A phenylalanine offers its ring from a β-strand of the RRM domain of human heterogeneous nuclear ribonucleoprotein M, the target here. The site around it combines a hydrophobic sheet surface with a loop rich in both acidic and basic residues. The binder is an antibody Fv.

Target sequence: STVFVANLDYKVGWKKLKEVFSMAGVVVRADILEDKDGKSRGIGTVTFEQSIEAVQAISMFNGQLLFDRPMHVKMDER

Starting binder: VH: QVQLVQSGAEVKKPGASVKVSCKASGYSSSLRFINWVRQAPGQGLEWMGEIIWEIDFAYYDEKFQGRVTMTRDTSISTAYMELSRLRSDDTAVYYCARLDLDDDDAFPYWGQGTTVTVSS VL: DIQMTQSPSFLSASVGDRVTITCRASQSIGTVLAWYQQKPEKAPKRLIYKASTLQSGVPSRFSGSGSGTEFTLTISSLQPEDFATYYCQQFDGVPETFGQGTKLEIK

Folding the sequences together gives this model.
């Protein structure tokens, strides 16, 4: 029930990510990933309550602009 | 036990394309960044771009935008770099290199390099 | 783009010498910098990451320092196997750029 979101503007924090993705469903958790140095790499995760909400989020947001950068949204199949 | 094994040397004519493969064995519990770096004869290292394995998304150096495509095939654990509209100054050794996001070893892994020669 | 400038481009030294190679970034990159060693016809090998953290398995005669815009790689007592070309690379921005390299030759 988790999606990856890539190509994020570095100004995007977890609060903005949750705000946007809540349009697709109930967001349980949103995170901005950091490397070992604590640096954002423009990658986040959004976890929904139900897996169908994650599928809907991909449909709604993949390729859509956030701060003039098109988001890349993909199911976390790890 | 990350290992990167690249495809063999290529000789190409100007205007052609080349597709270099990089078989990346070894498990990772974090995101895998497969980088491509080239080195012209007698010159330094030049970063071309990276693909994030789990996300299938690539960032490219602006110099190569429109000519380079980085992809991967999860079924055979292989990353690819394709460079089109080749010129003689694209002659170089092309390396793949893997860095895992949360790798505690923090040791980047490099392929052996693939020599691409562009000549008429 | 963040430009990385290494100096010197060539360095001639003897076994046992202390050598220092400098890398300067065109803008602050914090400590998001690595140093590589490359021998002829071989892939580069990472020596230092996070500006000063020694990669596991790299001899302790190698050290790195610096933050912001100026960084150094130091070899405290040069050994025969250290004659190679050395590169810095920044990872703070995209593209992740390399310095032009420093070729270290035996005197």
């Amino acid at each position: 029930s988790t999606v990856f979101v890539a190509n994020l503007d570095y100004k995007v924090g977890w609060k903005k990510l949750k705000e946007v993705f809540s349009m697709a469903g109930v967001v349980v958790r949103a995170d901005i990933l950091e490397d070992k140095d604590g640096k954002s790499r423009g990658i986040g995760t959004v976890t929904f309550e139900q897996s169908i909400e994650a599928v809907q989020a991909i449909s709604m947001f993949n390729g859509q602009l956030l701060f003039d950068r098109p988001m890349h949204v993909k199911m976390d199949e790890r | 036990q990350v290992q990167l094994v690249q495809s063999g040397a290529e000789v190409k004519k100007p205007g052609a394309s080349v597709k270099v493969s990089c078989k990346a064995s070894g498990y990772s519990s974090s995101l895998r960044f497969i980088n491509w770096v080239r080195q012209a004869p007698g010159q330094g290292l030049e970063w071309m771009g990276e693909i994030i394995w789990e996300i299938d998304f690539a960032y490219y150096d602006e110099k190569f935008q429109g000519r380079v495509t980085m992809t991967r095939d999860t079924s055979i654990s292989t990353a690819y770099m394709e460079l089109s509209r080749l010129r003689s100054d694209d002659t170089a050794v092309y390396y793949c290199a893997r860095l895992d996001l949360d790798d505690d070893d923090a040791f980047p892994y490099w392929g052996q390099g693939t020599t691409v020669t562009v000549s008429s | 783009d963040i430009q990385m400038t290494q100096s010197p481009s060539f360095l001639s030294a003897s076994v046992g010498d202390r050598v220092t190679i400098t890398c300067r970034a065109s803008q602050s990159i914090g400590t998001v910098l690595a140093w590589y060693q490359q021998k002829p016809e071989k892939a580069p090998k990472r020596l230092i990451y996070k500006a000063s953290t020694l990669q596991s398995g790299v001899p302790s005669r190698f050290s790195g320092s610096g933050s912001g815009t100026e960084f150094t790689l130091t070899i405290s007592s040069l050994q025969p196997e250290d004659f190679a070309t050395y590169y810095c690379q920044q990872f703070d921005g995209v593209p992740e750029t390399f310095g032009q390299g420093t070729k270290l030759e035996i005197k």

All structures and binding outcomes are computed rather than measured, and they may be mistaken. Binder residues are marked HC (heavy chain) or LC (light chain) and numbered sequentially along each chain, not by an antibody scheme. Each candidate is made from the current lead and compared with it, beginning with the starting binder.

Could you assess whether HC I55N is predicted to make this a better or a worse binder?

Prediction: A far worse binder. HC I55, in CDR-H2, rests against target F4, A6 and I43 and makes a backbone hydrogen bond to target H72. The asparagine variant cannot be placed reliably on the target. A polar amide is probably a poor partner for this hydrophobic patch.

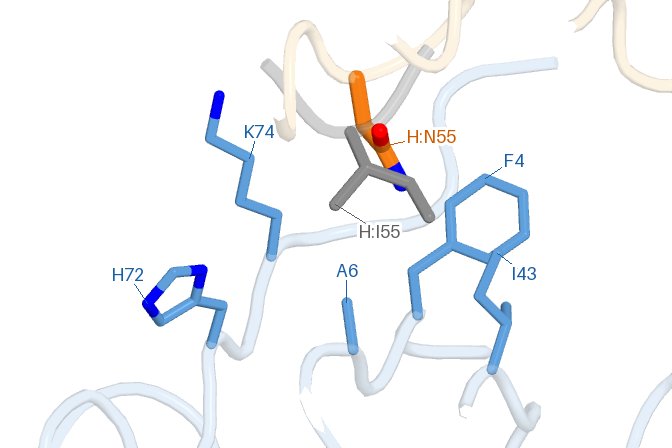
HC I55N beside target F4, A6, I43 and H72, with the old side chain gray, the new one orange and target residues blue. The close-ups each come from a single predicted structure, whose polar contacts are dashed; the text goes by what most predictions agree on, which may be fewer bonds.

Up, down, or flat: predicted binding after LC V32I, F91H and G93E?

Prediction: Flat, so the lead is unchanged. LC I32 reaches target D37, LC H91 trades a backbone hydrogen bond to target K39 for a faint contact with R41, and LC E93 grazes target Y10. HC D104 gains a salt bridge to target K36, while HC E50 loses one to target R41. The gains and losses may cancel.

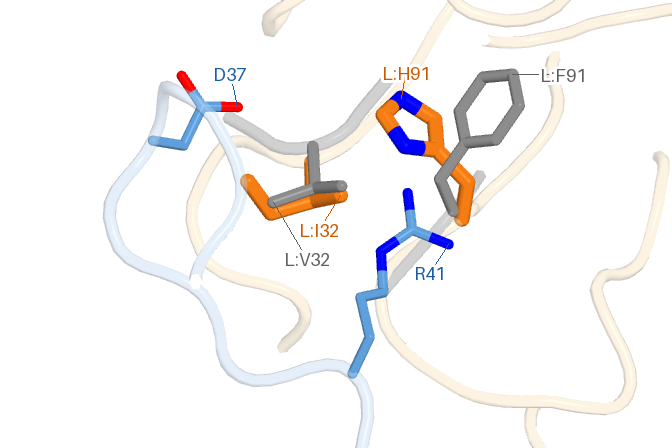
LC F91H and V32I with target D37 and R41.

Would LC V32Y be expected to make the binder better?

Prediction: Probably not; it looks unchanged, and is not kept. LC V32, in CDR-L1, has no steady contact, whereas the longer tyrosine lies against target D37 and K39. However, LC F91 loses its backbone hydrogen bond to target K39, and LC R46 nears the like-charged target K36, which may offset the added contact.

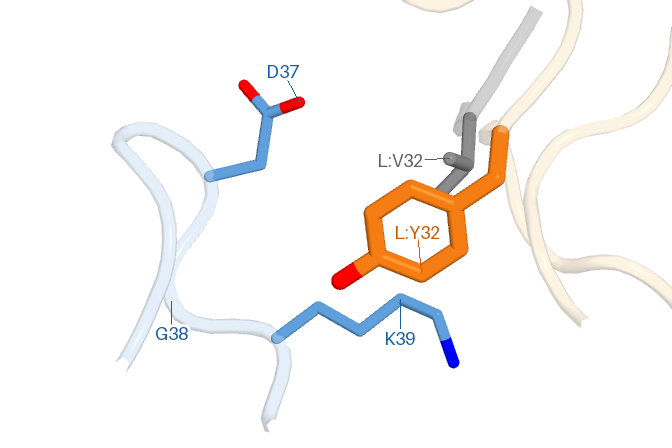
LC V32Y with target D37, G38 and K39.

Would swapping the current lead for the variant with HC D100E, HC D104E and LC F91H improve predicted binding?

Prediction: No, a setback. In the lead's CDR-H3, HC D100 has no steady contact and HC D104 only brushes target K36, while LC F91 bonds through its backbone to target K39. The candidate has no dependable placement, so contacts cannot show whether the longer acids or the histidine are responsible.

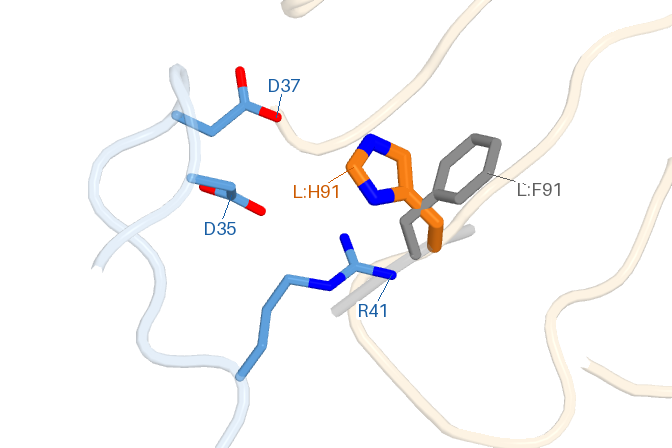
LC F91H with target D35, D37 and R41.

Does HC I55Y give a better or a worse predicted binder?

Prediction: A far worse binder. The isoleucine's fit against target F4, A6 and I43 gives way to an uncertain binding mode. Tyrosine has plenty of nonpolar surface, but its long, flat ring probably cannot occupy the space that suits a compact, branched side chain.

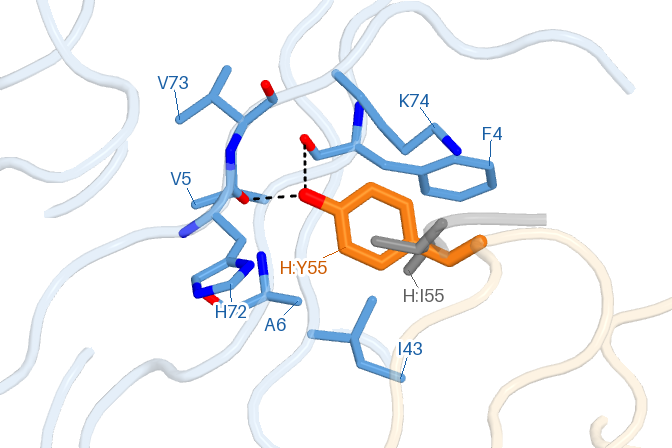
HC I55Y with target F4, A6, I43, H72 and their neighbours.

Up, down, or flat: modelled binding after HC F33Y, I55L and D104E?

Prediction: Down, by a lot. In the lead, HC F33 of CDR-H1 leans on target R41 and I43, HC I55 covers the hydrophobic patch, and HC D104 skims target K36. No trustworthy complex emerges for the candidate. Even leucine's different branching may matter at HC 55, but the accompanying mutations prevent a firm conclusion.

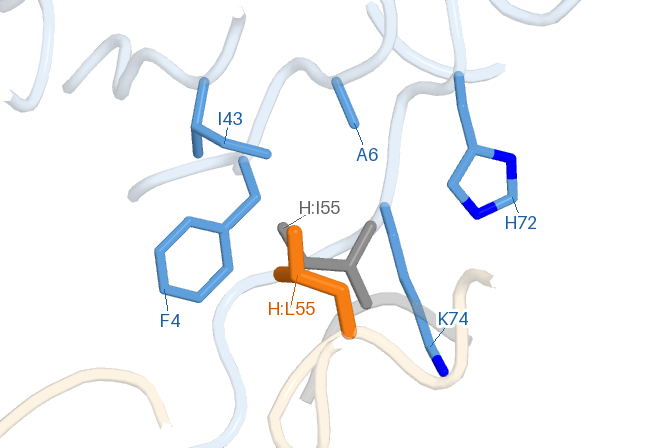
HC I55L with target F4, A6, I43, H72 and K74.

Would HC E54Q improve the binder's predicted hold?

Prediction: Probably not; it looks worse. HC E54, in CDR-H2, lies against target F4 and R78, and with glutamine the binder's position becomes uncertain. The mutation keeps the size but removes the charge, so attraction to target R78 may contribute, although the lead shows no salt bridge there.

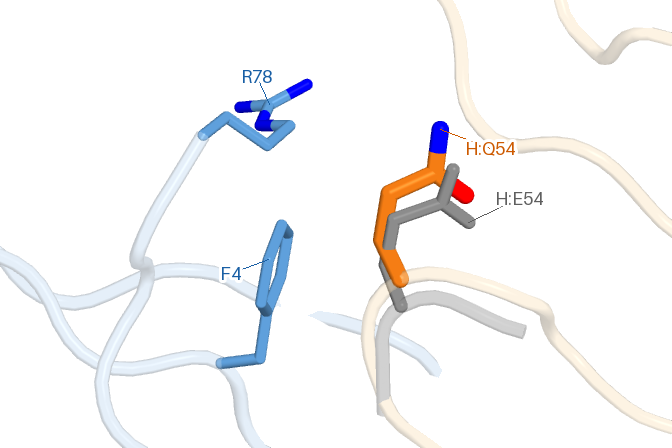
HC E54Q with target F4 and R78.

Would replacing the current lead with the HC E50Q, HC I55F and LC D92Y variant be expected to improve our hit?

Prediction: No, a large setback. In the lead, HC E50 forms a salt bridge with target R41, HC I55 sits on the sheet, and LC D92 makes a backbone hydrogen bond to target K39. The candidate finds no convincing fit. Lost charge and added aromatic bulk are both plausible causes, and they cannot be separated here.

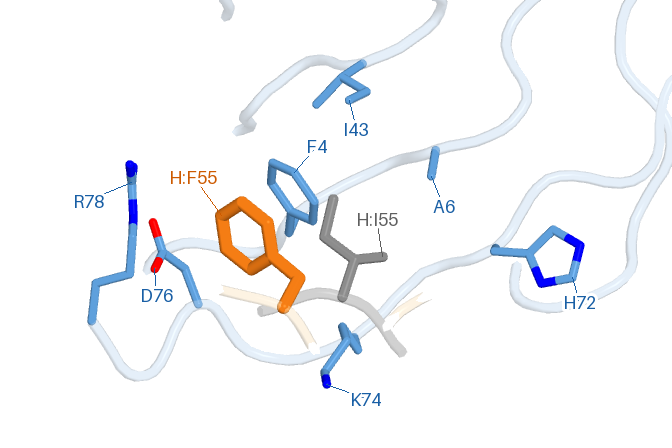
HC I55F with target F4, A6, I43, H72 and nearby residues.

Can you judge whether LC F91L makes for a better or a worse binder in the predictions?

Prediction: A far worse binder. LC F91, in CDR-L3, meets target K39 through a backbone hydrogen bond, which leucine could in principle retain. Yet the variant cannot be positioned with any assurance, and the contacts do not explain why.

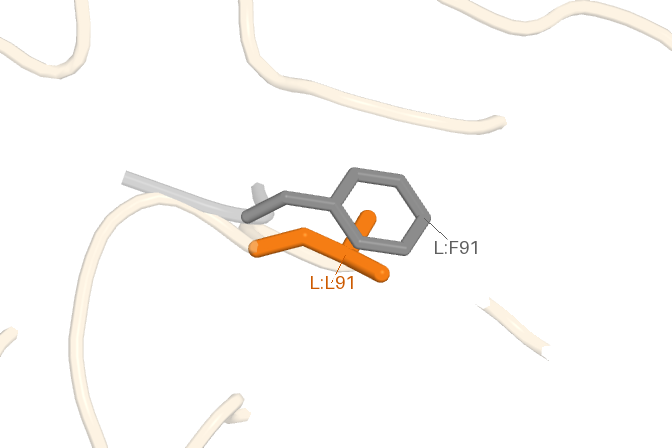
LC F91L, with no target residue near enough to be drawn.

Up, down, or flat: expected binding after HC I52Y, LC D92W and LC G93W?

Prediction: Sharply down. In the lead, HC I52 rests on target I43, LC D92 bonds through its backbone to target K39, and LC G93 just reaches that lysine. The candidate's binding mode is unresolved. Large rings in place of smaller residues may crowd the interface, though no single mutation can be blamed.

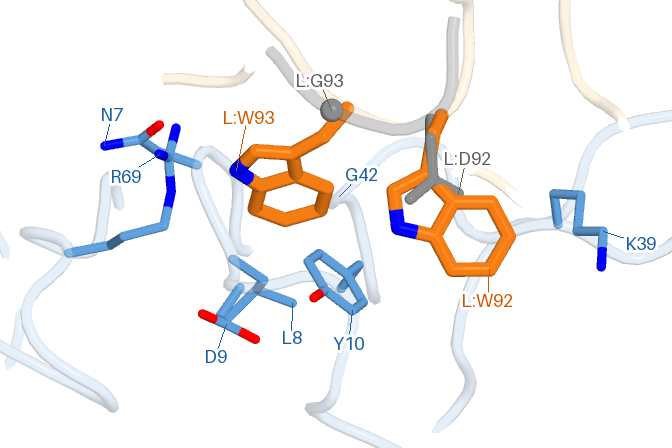
LC G93W and D92W near target N7, Y10, K39 and R69, with the old binder laid onto the new pose.

Would LC D92K be predicted to make the binder better?

Prediction: Probably not; it looks unchanged, and the lead stays. The backbone hydrogen bond from LC 92 to target K39 survives the charge reversal, as a main-chain contact can. Elsewhere, HC L101 gains contact with target R41, while HC D104 nears the like-charged target D35. The charge at LC 92 appears to matter little in this setting.

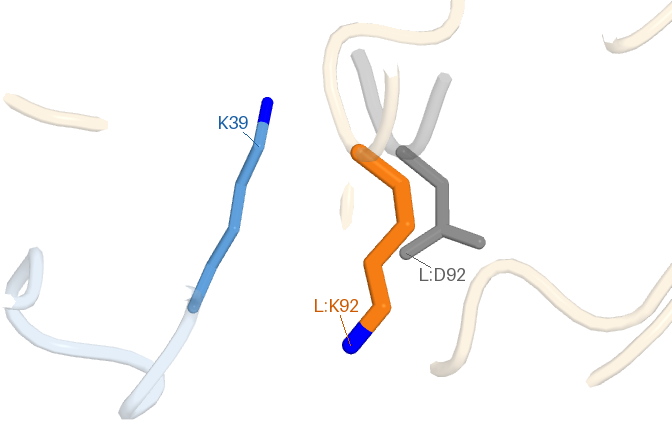
LC D92K with target K39.

Would swapping the current lead for the LC V32Y, G93E and E96Y variant improve computed binding?

Prediction: Yes, an improvement, and all three mutations are carried forward. Where valine had no steady contact, LC Y32 hydrogen-bonds to target D35 and D37 and lies against K39. LC Y96 replaces a salt bridge to target R41 with a hydrogen bond, and LC E93 has no lasting partner. LC D92 gains a salt bridge to target K39 as LC F91 loses its backbone bond there. Tyrosine suits a charged loop because its hydroxyl can bond to charged groups while its ring covers their carbon stems. Still, LC V32Y alone is flat, so the gain seems to need at least one of the other mutations.

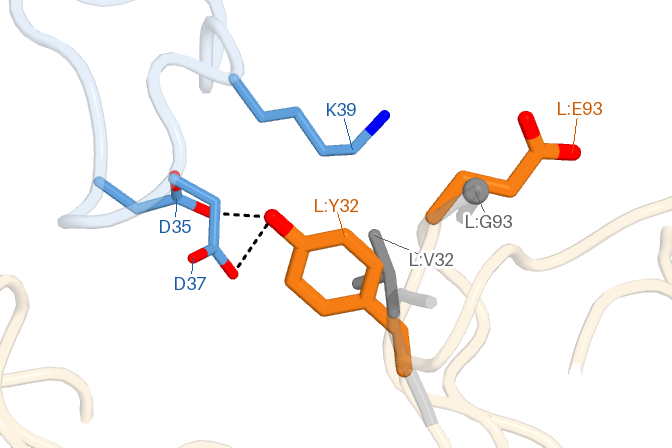
LC V32Y and G93E with target D35, D37 and K39.

Could you assess whether HC L99S, HC D103S and LC F91D yield a better or a worse predicted binder?

Prediction: A better binder, which becomes the current lead. The new side chains do little directly: HC S99 gives up a faint contact with target R41, HC S103 grazes target K36, and LC 91 has no steady contact before or after. The gains appear nearby, where HC L101 meets target E34 and forms a backbone-to-backbone hydrogen bond with K36, and HC D105 settles against that same lysine. Together, the mutations may let CDR-H3 sit more snugly along the target loop.

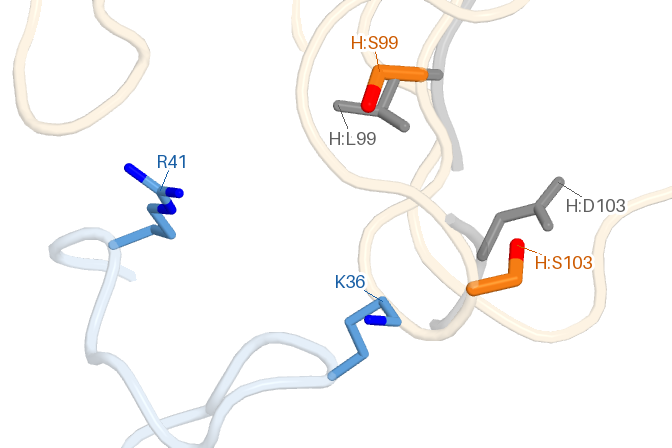
HC D103S and L99S with target K36 and R41.

Up, down, or flat: predicted binding after HC E54L, HC D105R and LC D91E?

Prediction: Far down. HC D105 has a salt bridge with target K36. The arginine bridges to target D35 instead and bonds to the backbone of S40, but brings its positive charge close to target K39 and R41. HC L54 keeps contact with target F4 and adds R78, while LC E91 has no steady partner. On the sheet, HC L31 loses target F4, and HC I55 loses its backbone bond to target H72. Repulsion and a loosened hold on the sheet may outweigh the new contacts.

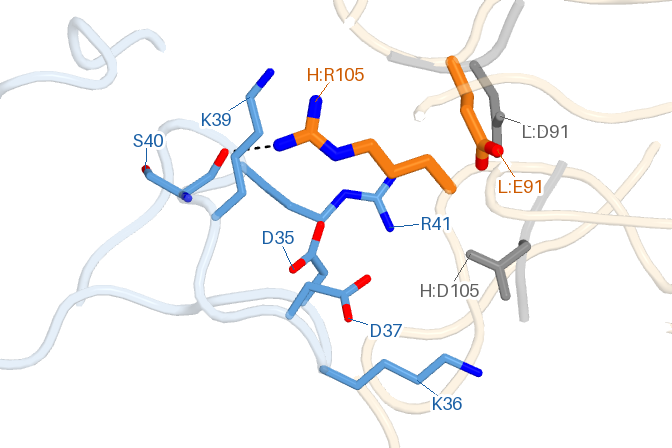
HC D105R and LC D91E with the target loop from D35 to R41.

Would HC D102L be expected to make the binder better?

Prediction: Probably, yes, though only slightly, and it joins the lead. HC D102, in CDR-H3, lightly touches target E34 and K36; leucine does the same and also brushes D35. Removing a negative charge beside the acidic target E34 and D35 may help, but such faint contacts give no firm explanation.

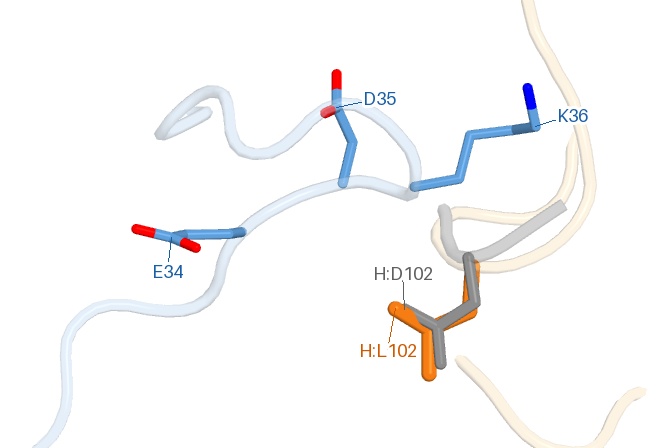
HC D102L with target E34, D35 and K36.

Would trading the current lead for the HC D105E, LC Y32I and LC E93K variant improve modelled binding?

Prediction: No, a setback. HC E105 loses the close contact and salt bridge with target K36 but remains near the like-charged D37. LC I32 keeps target D37 and lets go of K39, and LC K93 has no steady contact. HC L101 also slips off target L33 and E34. HC F33, HC E50 and LC Y96 gain contacts with target R41, which apparently do not make up for the losses along the loop.

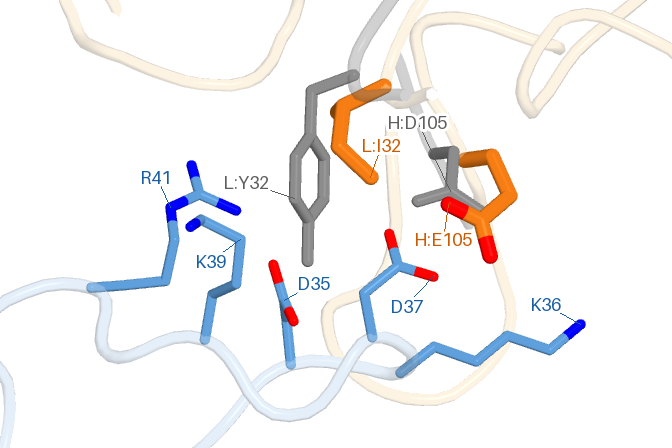
HC D105E and LC Y32I with target D35, K36, D37, K39 and R41.

The best design overall carries HC L99S, D102L and D103S with LC V32Y, F91D, G93E and E96Y. It is predicted to bind far better than the start, with moderate confidence in its modelled interface.

Final sequence: VH: QVQLVQSGAEVKKPGASVKVSCKASGYSSSLRFINWVRQAPGQGLEWMGEIIWEIDFAYYDEKFQGRVTMTRDTSISTAYMELSRLRSDDTAVYYCARSDLLSDDAFPYWGQGTTVTVSS VL: DIQMTQSPSFLSASVGDRVTITCRASQSIGTYLAWYQQKPEKAPKRLIYKASTLQSGVPSRFSGSGSGTEFTLTISSLQPEDFATYYCQQDDEVPYTFGQGTKLEIK

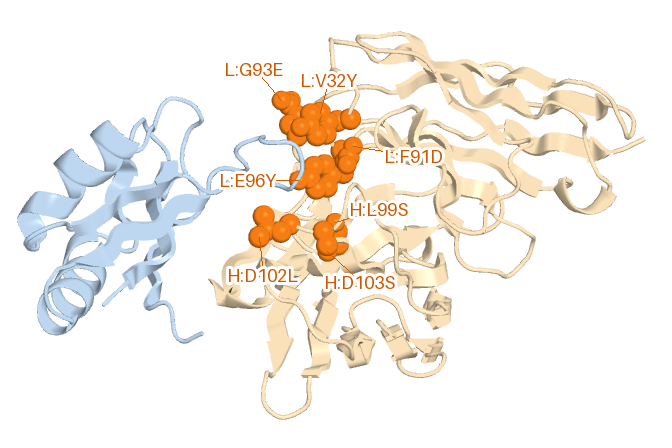
The whole final complex, with the target pale blue, the binder pale orange and side chains that differ from the start as orange spheres.

On the target's sheet, the predictions favor a closely fitted hydrophobic cover. HC L31, F33, I52 and I55 shield target F4, A6 and I43, while the aromatic HC F57 and Y59 extend the contact around target N7. Isoleucine at HC 55 is the clearest preference: asparagine and tyrosine each fare far worse alone, as do combinations containing leucine or phenylalanine. Next door, HC 54 does better as glutamate than as glutamine, near target R78.

Along the charged loop, the predictions favor backbone hydrogen bonds and well-placed charges. In the best design, HC L101 lies along target L33 to K36, HC D105 pairs with target K36, LC K50 pairs with target D37, and LC Y32 covers target D37 and K39. LC D91 and D92 make backbone bonds to target R41, and LC D92 also pairs with target K39. Most of the retained mutations arrive in groups, so they are best kept together. The changes to avoid are reshaping HC 55, placing leucine at LC 91 and, on the weaker evidence of combined mutations, lengthening or reversing the charge of HC D105 or loading HC 52, LC 92 and LC 93 with large rings.